Scientist: The target is a HotDog ACOT-type domain-containing protein, with this sequence: MKECRDPALRVTLLPRDTNKYGTIFGGVILTHIDLAGAVQARQTCGPYNFVTVAMDKVVFHKPVFVGDVVSFYTETVRIGRTSITIKIEVEATRADTQETVRVTEAEVVFVAVDKDWKPTPIKP

The starting design is a 64-residue minibinder: GELRLTLRFAILLGNAEATHRRLLDDLYQFAAAIERRFNVRITRIEHEILSDITVRMTIFFEDN

This is the structural model for those sequences.
Amino acid sequence: MKECRDPALRVTLLPRDTNKYGTIFGGVILTHIDLAGAVQARQTCGPYNFVTVAMDKVVFHKPVFVGDVVSFYTETVRIGRTSITIKIEVEATRADTQETVRVTEAEVVFVAVDKDWKPTPIKP
Amino acid sequence: GELRLTLRFAILLGNAEATHRRLLDDLYQFAAAIERRFNVRITRIEHEILSDITVRMTIFFEDN
């Protein structure tokens, strides 16, 4: 049974974000993954300043094209003393076929920091 | 500061050289975005080839 869920981000990307082959640059996808993860971290833990310290298990399965509706789904997988780990799954819905495919996945680690950029505990 | 990324494709893009080049291009583009987002200066970038389809990058930076 497929669960309904809301994405942290849903976007279409511009032609300027594409390489010469008509696919969206992977770096653009990584940037949106980072932003989506930050949204989830803030929603889960509150208004801490979060800095990205790791992006792991990133797998590019399929290209993203201009015209795709790209959805970034997030899930909190663990919260440490000063860190939070977010899993991101990225889906693209193709403009021509309306088929939705999984294009990318990742895990991102954020650390909560104080005004001096020092790690600070995340309160429950 | 330090940021570590491990990226791969699900399959080879032609050959290992092409696959590594594409992964590194994506990683360098992302590194530039991080510099602006956190207002930091990247001081060093290191990378490792872990397999035909996997690259790891470590980005070292200092606060501005």

Where do they meet?

Colleague: The binder's first strand pairs with the target strand running from V53 to F60. Its helix lies against target G26 to D34, and its far end reaches target W117. All structures and binding changes here are computed predictions, not measurements. Each candidate is compared with its parent, the best design so far.

Scientist: Is the candidate with L3Q and R37F better, worse or tied?

Colleague: Far worse, as predicted. In the parent, binder L3 rests against target T52, V53 and A54, while R37 on the binder helix forms a salt bridge with target D34. The candidate has no reliable pose. Making one contact polar and removing the other's charge could both hurt, but their effects can't be separated.

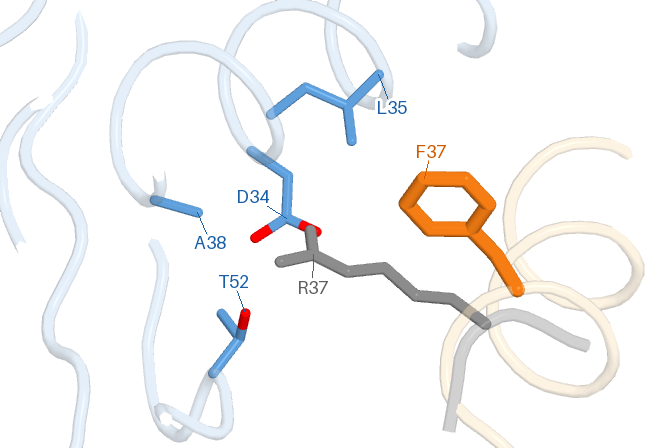
R37F laid onto the parent's pose, with the old side chain gray, the new one orange and target D34, L35, A38 and T52 blue. Each close-up shows one of several predicted models, with close polar atoms joined by dashes; the description keeps to bonds found in a majority of the models.

Scientist: Following L5I and R8W, how does the binder compare with the parent?

Colleague: It is predicted to bind worse. Both sit on the pairing strand, where L5 contacts target M55, and R8 lies against target V59 while its backbone bonds to V58 and F60. The candidate can't be placed with confidence, so whether isoleucine's branching or tryptophan's bulk is responsible stays open.

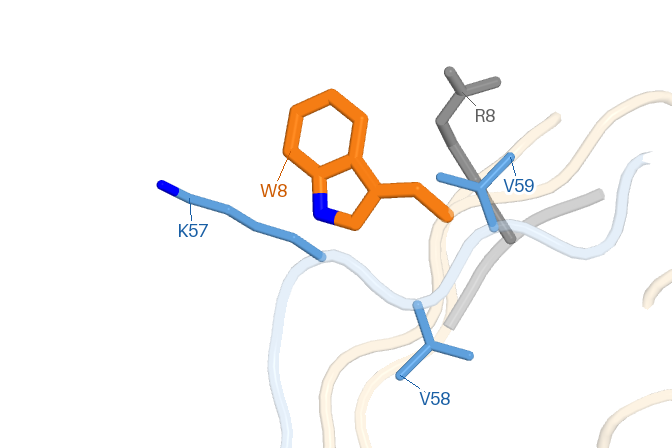
R8W beside target K57, V58 and V59.

Scientist: Does F30V weaken binding?

Colleague: Yes, the predicted loss is large. F30 reaches from the binder helix to target L30, T31, D34 and M55. With valine, no dependable pose emerges. It is probably too small to fill the space the ring occupies between the target's helix and strand.

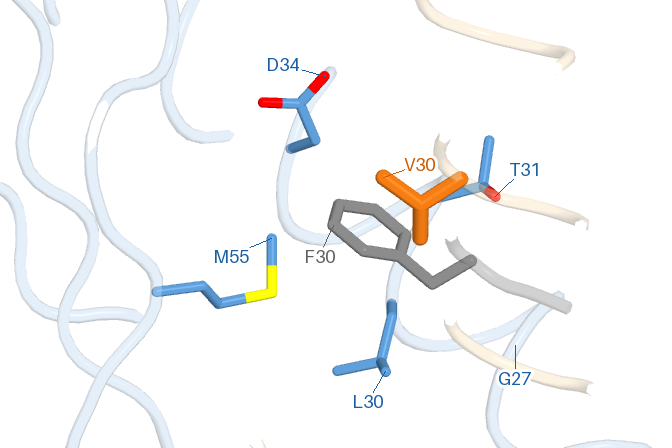
F30V with target G27, L30, T31, D34 and M55.

Scientist: How would you rate F30I?

Colleague: Worse in predicted binding, again with an uncertain pose. Isoleucine is a carbon larger than valine and the setback is smaller, which suggests that size matters here. Being hydrophobic doesn't seem enough to replace the broad aromatic ring.

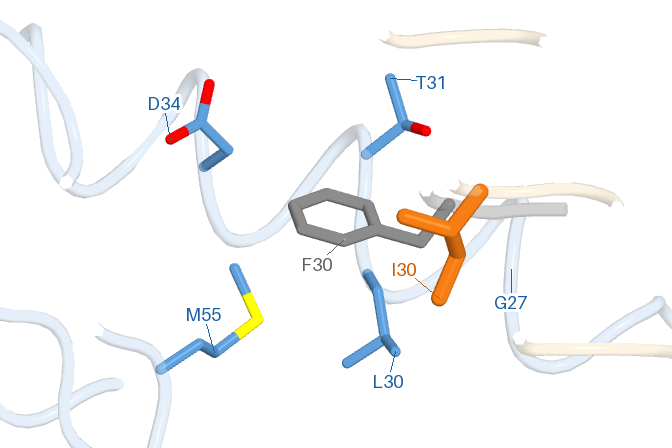
F30I with target G27, L30, T31, D34 and M55.

Scientist: How does Q29W compare with the parent?

Colleague: It is expected to bind comparably. On the binder helix, Q29 contacts target F25 and G27 and hydrogen-bonds to the G27 backbone. Tryptophan keeps both contacts and adds target V28 but loses the bond, and binder F30 loses touch with target D34. The gains and losses may cancel.

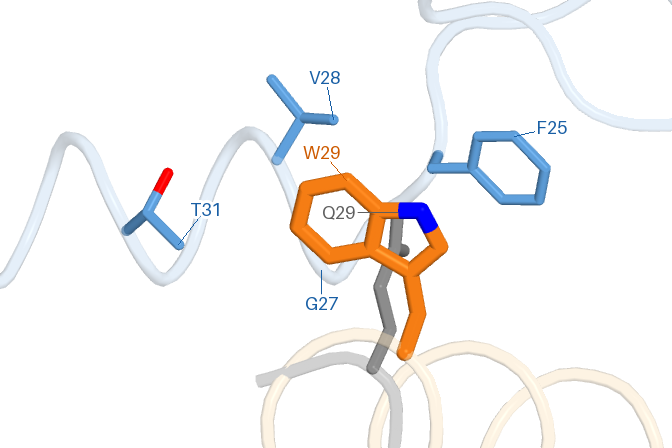
Q29W near target F25, G27, V28 and T31.

Scientist: Does L5K weaken binding?

Colleague: Yes, the prediction says it does. Binder L5 lies against target M55, and lysine leaves no trustworthy pose. A charged group is probably a poor neighbour for that nonpolar methionine. The starting design remains the parent.

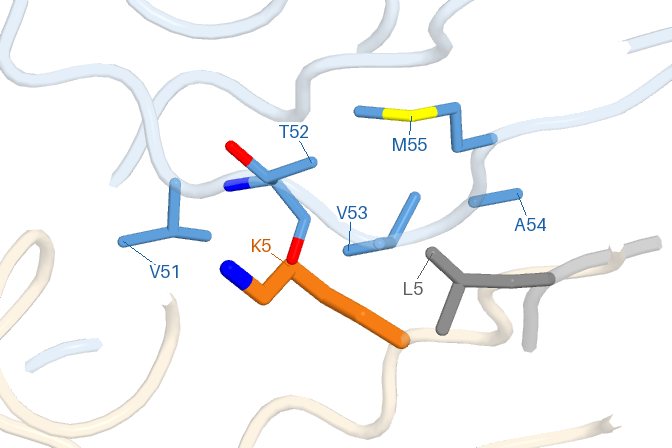
L5K laid onto the parent's pose, with target V51 through M55.

Scientist: Better, worse or a tie for I34W?

Colleague: Far better in the prediction, so it becomes the parent. On the binder helix, I34 only grazes target D34. Tryptophan also reaches target V51 and T52, though all its contacts are light. The larger ring may fill spare room at the interface, but such faint contacts don't explain the size of the gain.

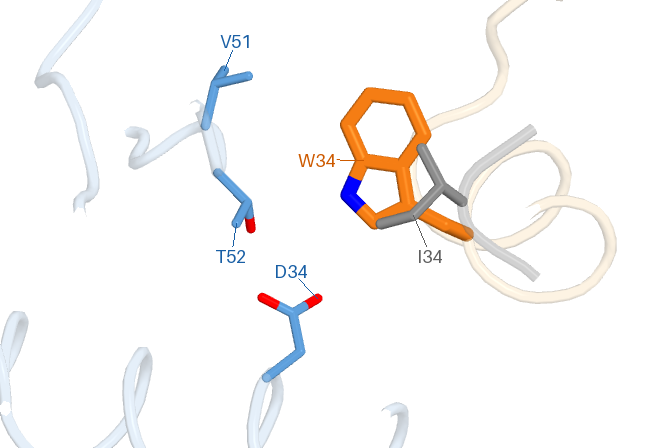
I34W near target D34, V51 and T52.

Scientist: With L7V and D63P added, how does binding compare?

Colleague: It is predicted to be far stronger, and both substitutions carry forward. On the pairing strand, L7 touches target L30, V58 and F60, whereas valine keeps only V58. On the binder's third strand, proline meets target W117 just as aspartate does. An uncharged ring may suit that tryptophan better, but neither substitution is isolated here, and the contacts give no clear reason for the gain.

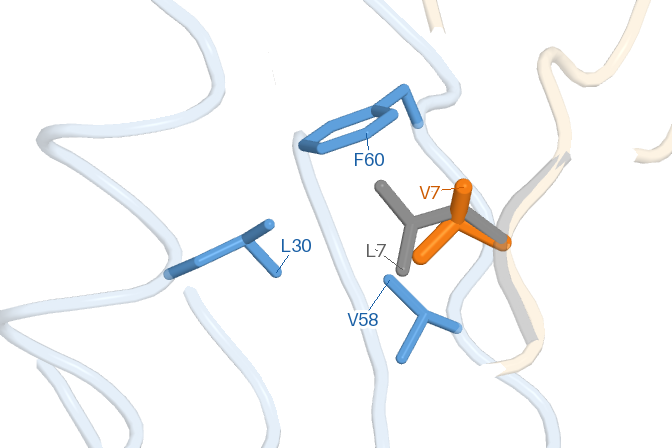
L7V with target L30, V58 and F60.

Scientist: Do E2R and R4Y together weaken binding?

Colleague: Yes, modelled binding falls sharply. At the start of the binder strand, position 2 loses its faint contact with target T52 and V53, and position 4 loses its backbone bonds to target V53 and M55. The pose shifts, moving binder L3 to target W117 and binder L5 to target T52 and V53. The pairing appears to slip, and either substitution could be the cause.

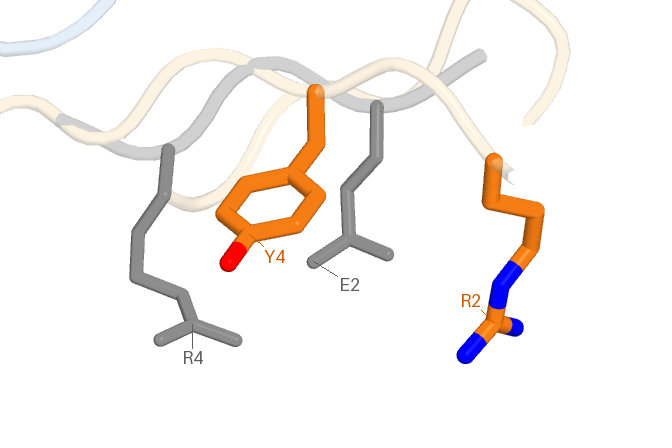
R4Y and E2R, with the parent laid onto the new pose and no target residue near enough to draw.

Scientist: What is the verdict on R8V?

Colleague: Far worse, by prediction. The backbone at binder position 8 now bonds to target M55 instead of V58 and F60, and binder L5 takes over L3's place against target T52, V53 and A54. That suggests the strand has slid out of register. Valine generally suits strands, but here it may favor a different alignment.

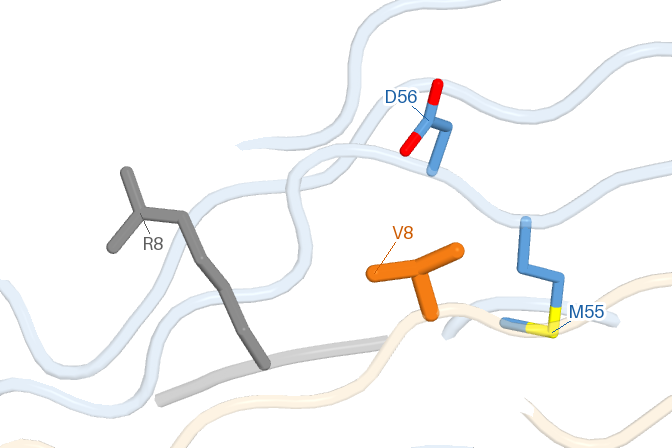
R8V with target M55 and D56, the parent laid onto the new pose.

Scientist: Following F38M, where does the binder stand?

Colleague: It is predicted to bind better, and this is the new parent. On the binder helix, F38 brushes target D34, F50, V51, T52 and W117 without settling against any. Methionine makes a firm contact with target V51, perhaps because a flexible chain fits where a rigid ring cannot.

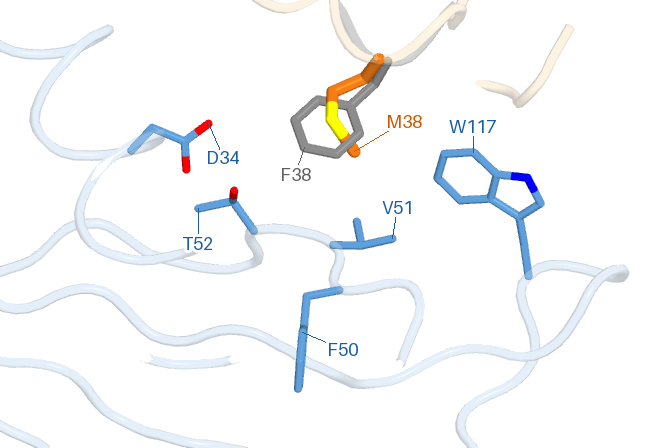
F38M among target D34, F50, V51, T52 and W117.

Scientist: Does R22T weaken binding?

Colleague: No, predicted binding looks unaffected. R22 on the binder helix leans on target Y21 and hydrogen-bonds to T23. The shorter threonine holds no steady contact, while binder D26 gains a bond to the backbone of target G27. That may compensate, or the arginine may contribute little. The parent stays.

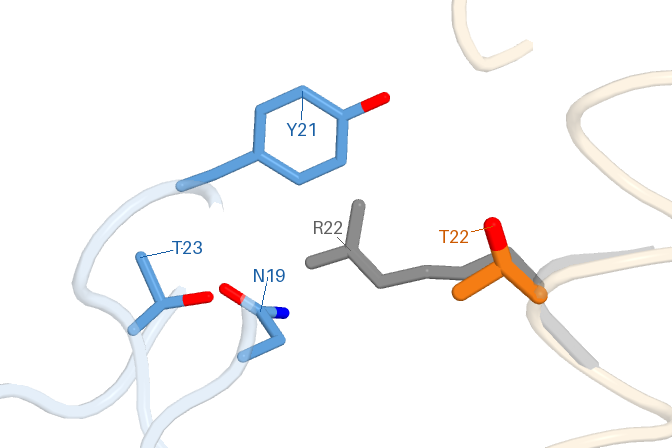
R22T near target N19, Y21 and T23.

Scientist: Is P63K better, worse or tied?

Colleague: A predicted tie, so proline stays. Lysine also lies against target W117, plausibly through the hydrocarbon part of its side chain. That contact doesn't appear to need proline's ring.

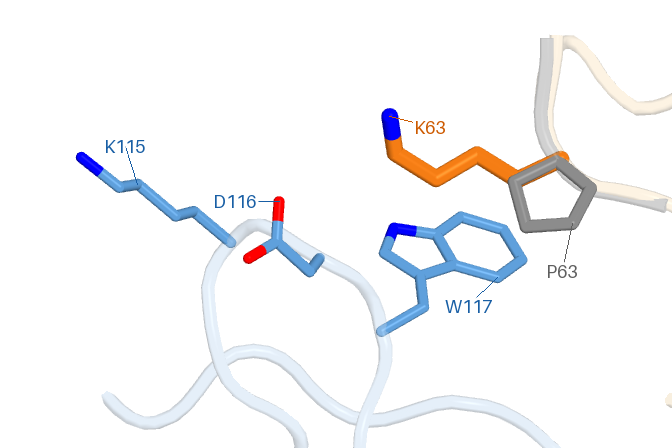
P63K beside target K115, D116 and W117.

Scientist: How does the candidate with D26S and F30K compare?

Colleague: Its computed binding is far worse, and its placement is uncertain. In the parent's helix, D26 hydrogen-bonds to the backbone of target G26, and F30 sits against target L30, T31 and M55. Serine may not reach that backbone, and lysine brings charge to a largely nonpolar patch. This fits the other F30 substitutions, though D26S could share the blame.

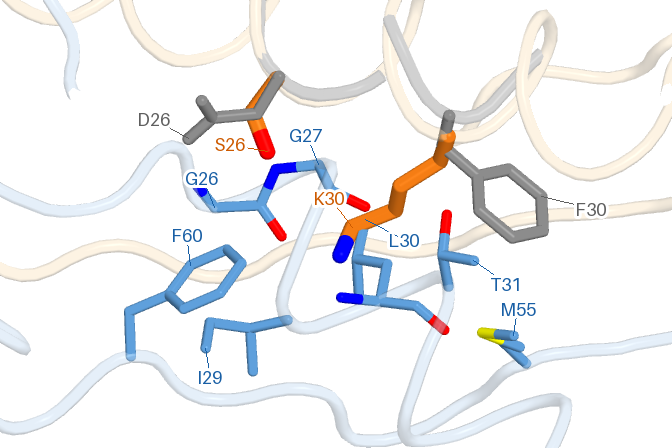
F30K and D26S laid onto the parent's pose, with target residues including G26, G27, L30, T31 and M55.

Scientist: Does R4L weaken binding?

Colleague: No, it is predicted to stay about level, and the parent is kept. Leucine preserves the backbone bonds from binder position 4 to target V53 and M55. The arginine side chain seems dispensable as long as the pairing holds.

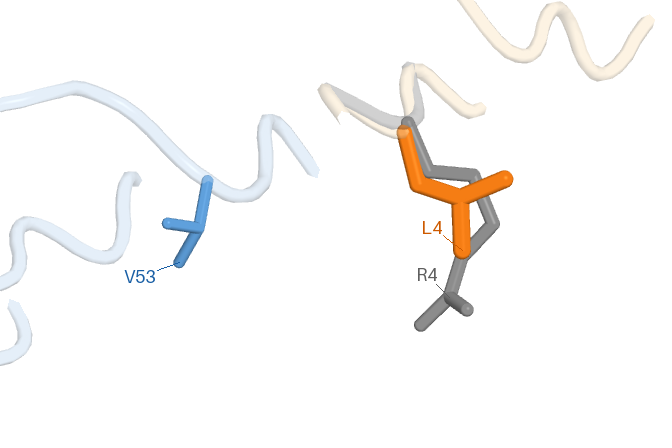
R4L beside target V53.

Scientist: How would you class E2D with R8P?

Colleague: Far worse in predicted binding. Binder position 8 loses its backbone bonds to target V58 and F60 and only skims K57 and V58. Bonds from binder T6 to target V58 and binder A10 to target F60 go too, and position 2 has no steady contact. Proline lacks the backbone NH used in strand pairing, making it the likelier cause, although it isn't tested alone.

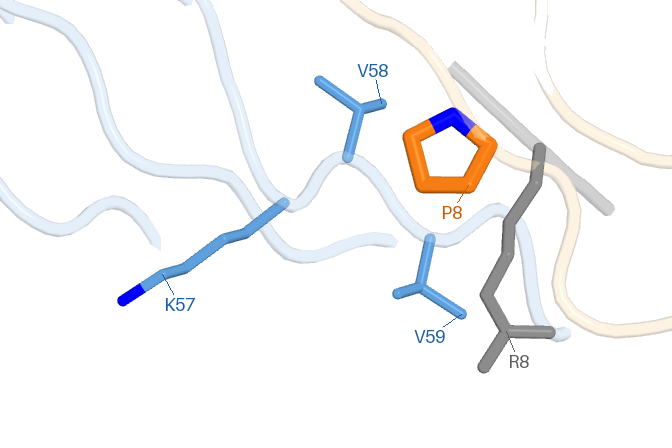
R8P beside target K57, V58 and V59.

Scientist: Following R22E, how does binding compare with the parent's?

Colleague: It is expected to be about the same, so arginine stays. Glutamate gives up the contacts with target Y21 and T23. Since both shortening this side chain and reversing its charge are tolerated, those loop contacts probably add little.

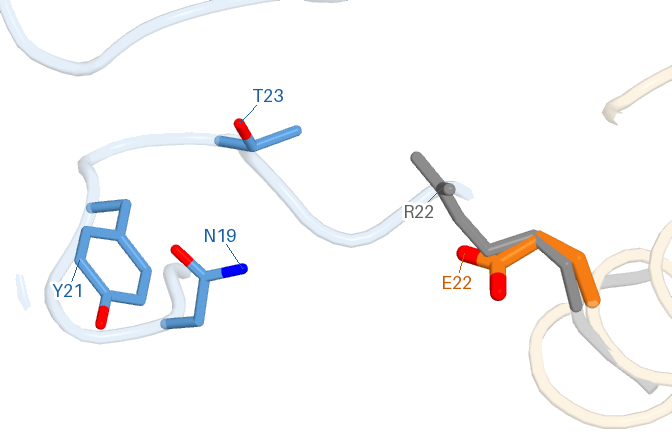
R22E near target N19, Y21 and T23.

Scientist: Which design comes out best overall?

Colleague: The one carrying L7V, I34W, F38M and D63P. It has a confidently modelled interface and is predicted to bind far better than the start. Its sequence is: GELRLTVRFAILLGNAEATHRRLLDDLYQFAAAWERRMNVRITRIEHEILSDITVRMTIFFEPN

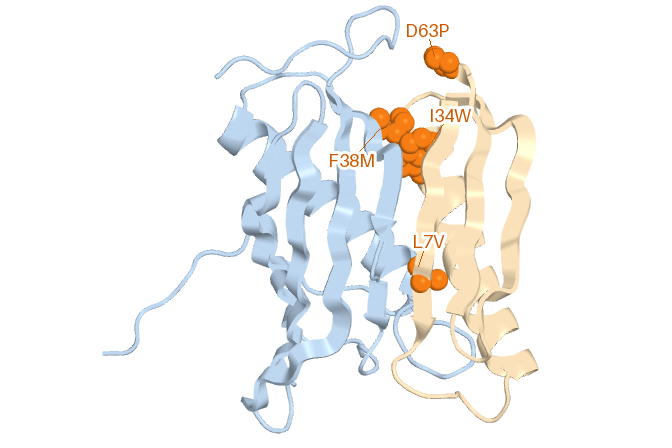
The final complex, with the target pale blue, the binder pale orange and the side chains changed by L7V, I34W, F38M and D63P as orange spheres.

Scientist: So what does this target want from a binder?

Colleague: The predictions favor a strand held in register, with the backbone of binder positions 4, 6, 8 and 10 bonded to target V53, M55, V58 and F60. They favor keeping the binder's nonpolar L3 and L5 against target T52 to M55, and its R8 beside target V59.

On the binder helix, they favor aromatic F30 against target L30, T31 and M55, bulky tryptophan at 34, and flexible methionine at 38 against target V51. Binder D26 and R37 supply polar links to target G26 and D34, though neither is varied alone. Binder V7 and P63 are favored as a pair.

Binder positions 22, 29 and 63 tolerate the alternatives tried on their own, and position 4 accepts leucine. The predictions argue against small branched or charged residues at binder position 30, lysine at 5, and anything that shifts or interrupts the pairing, as valine and probably proline do at 8.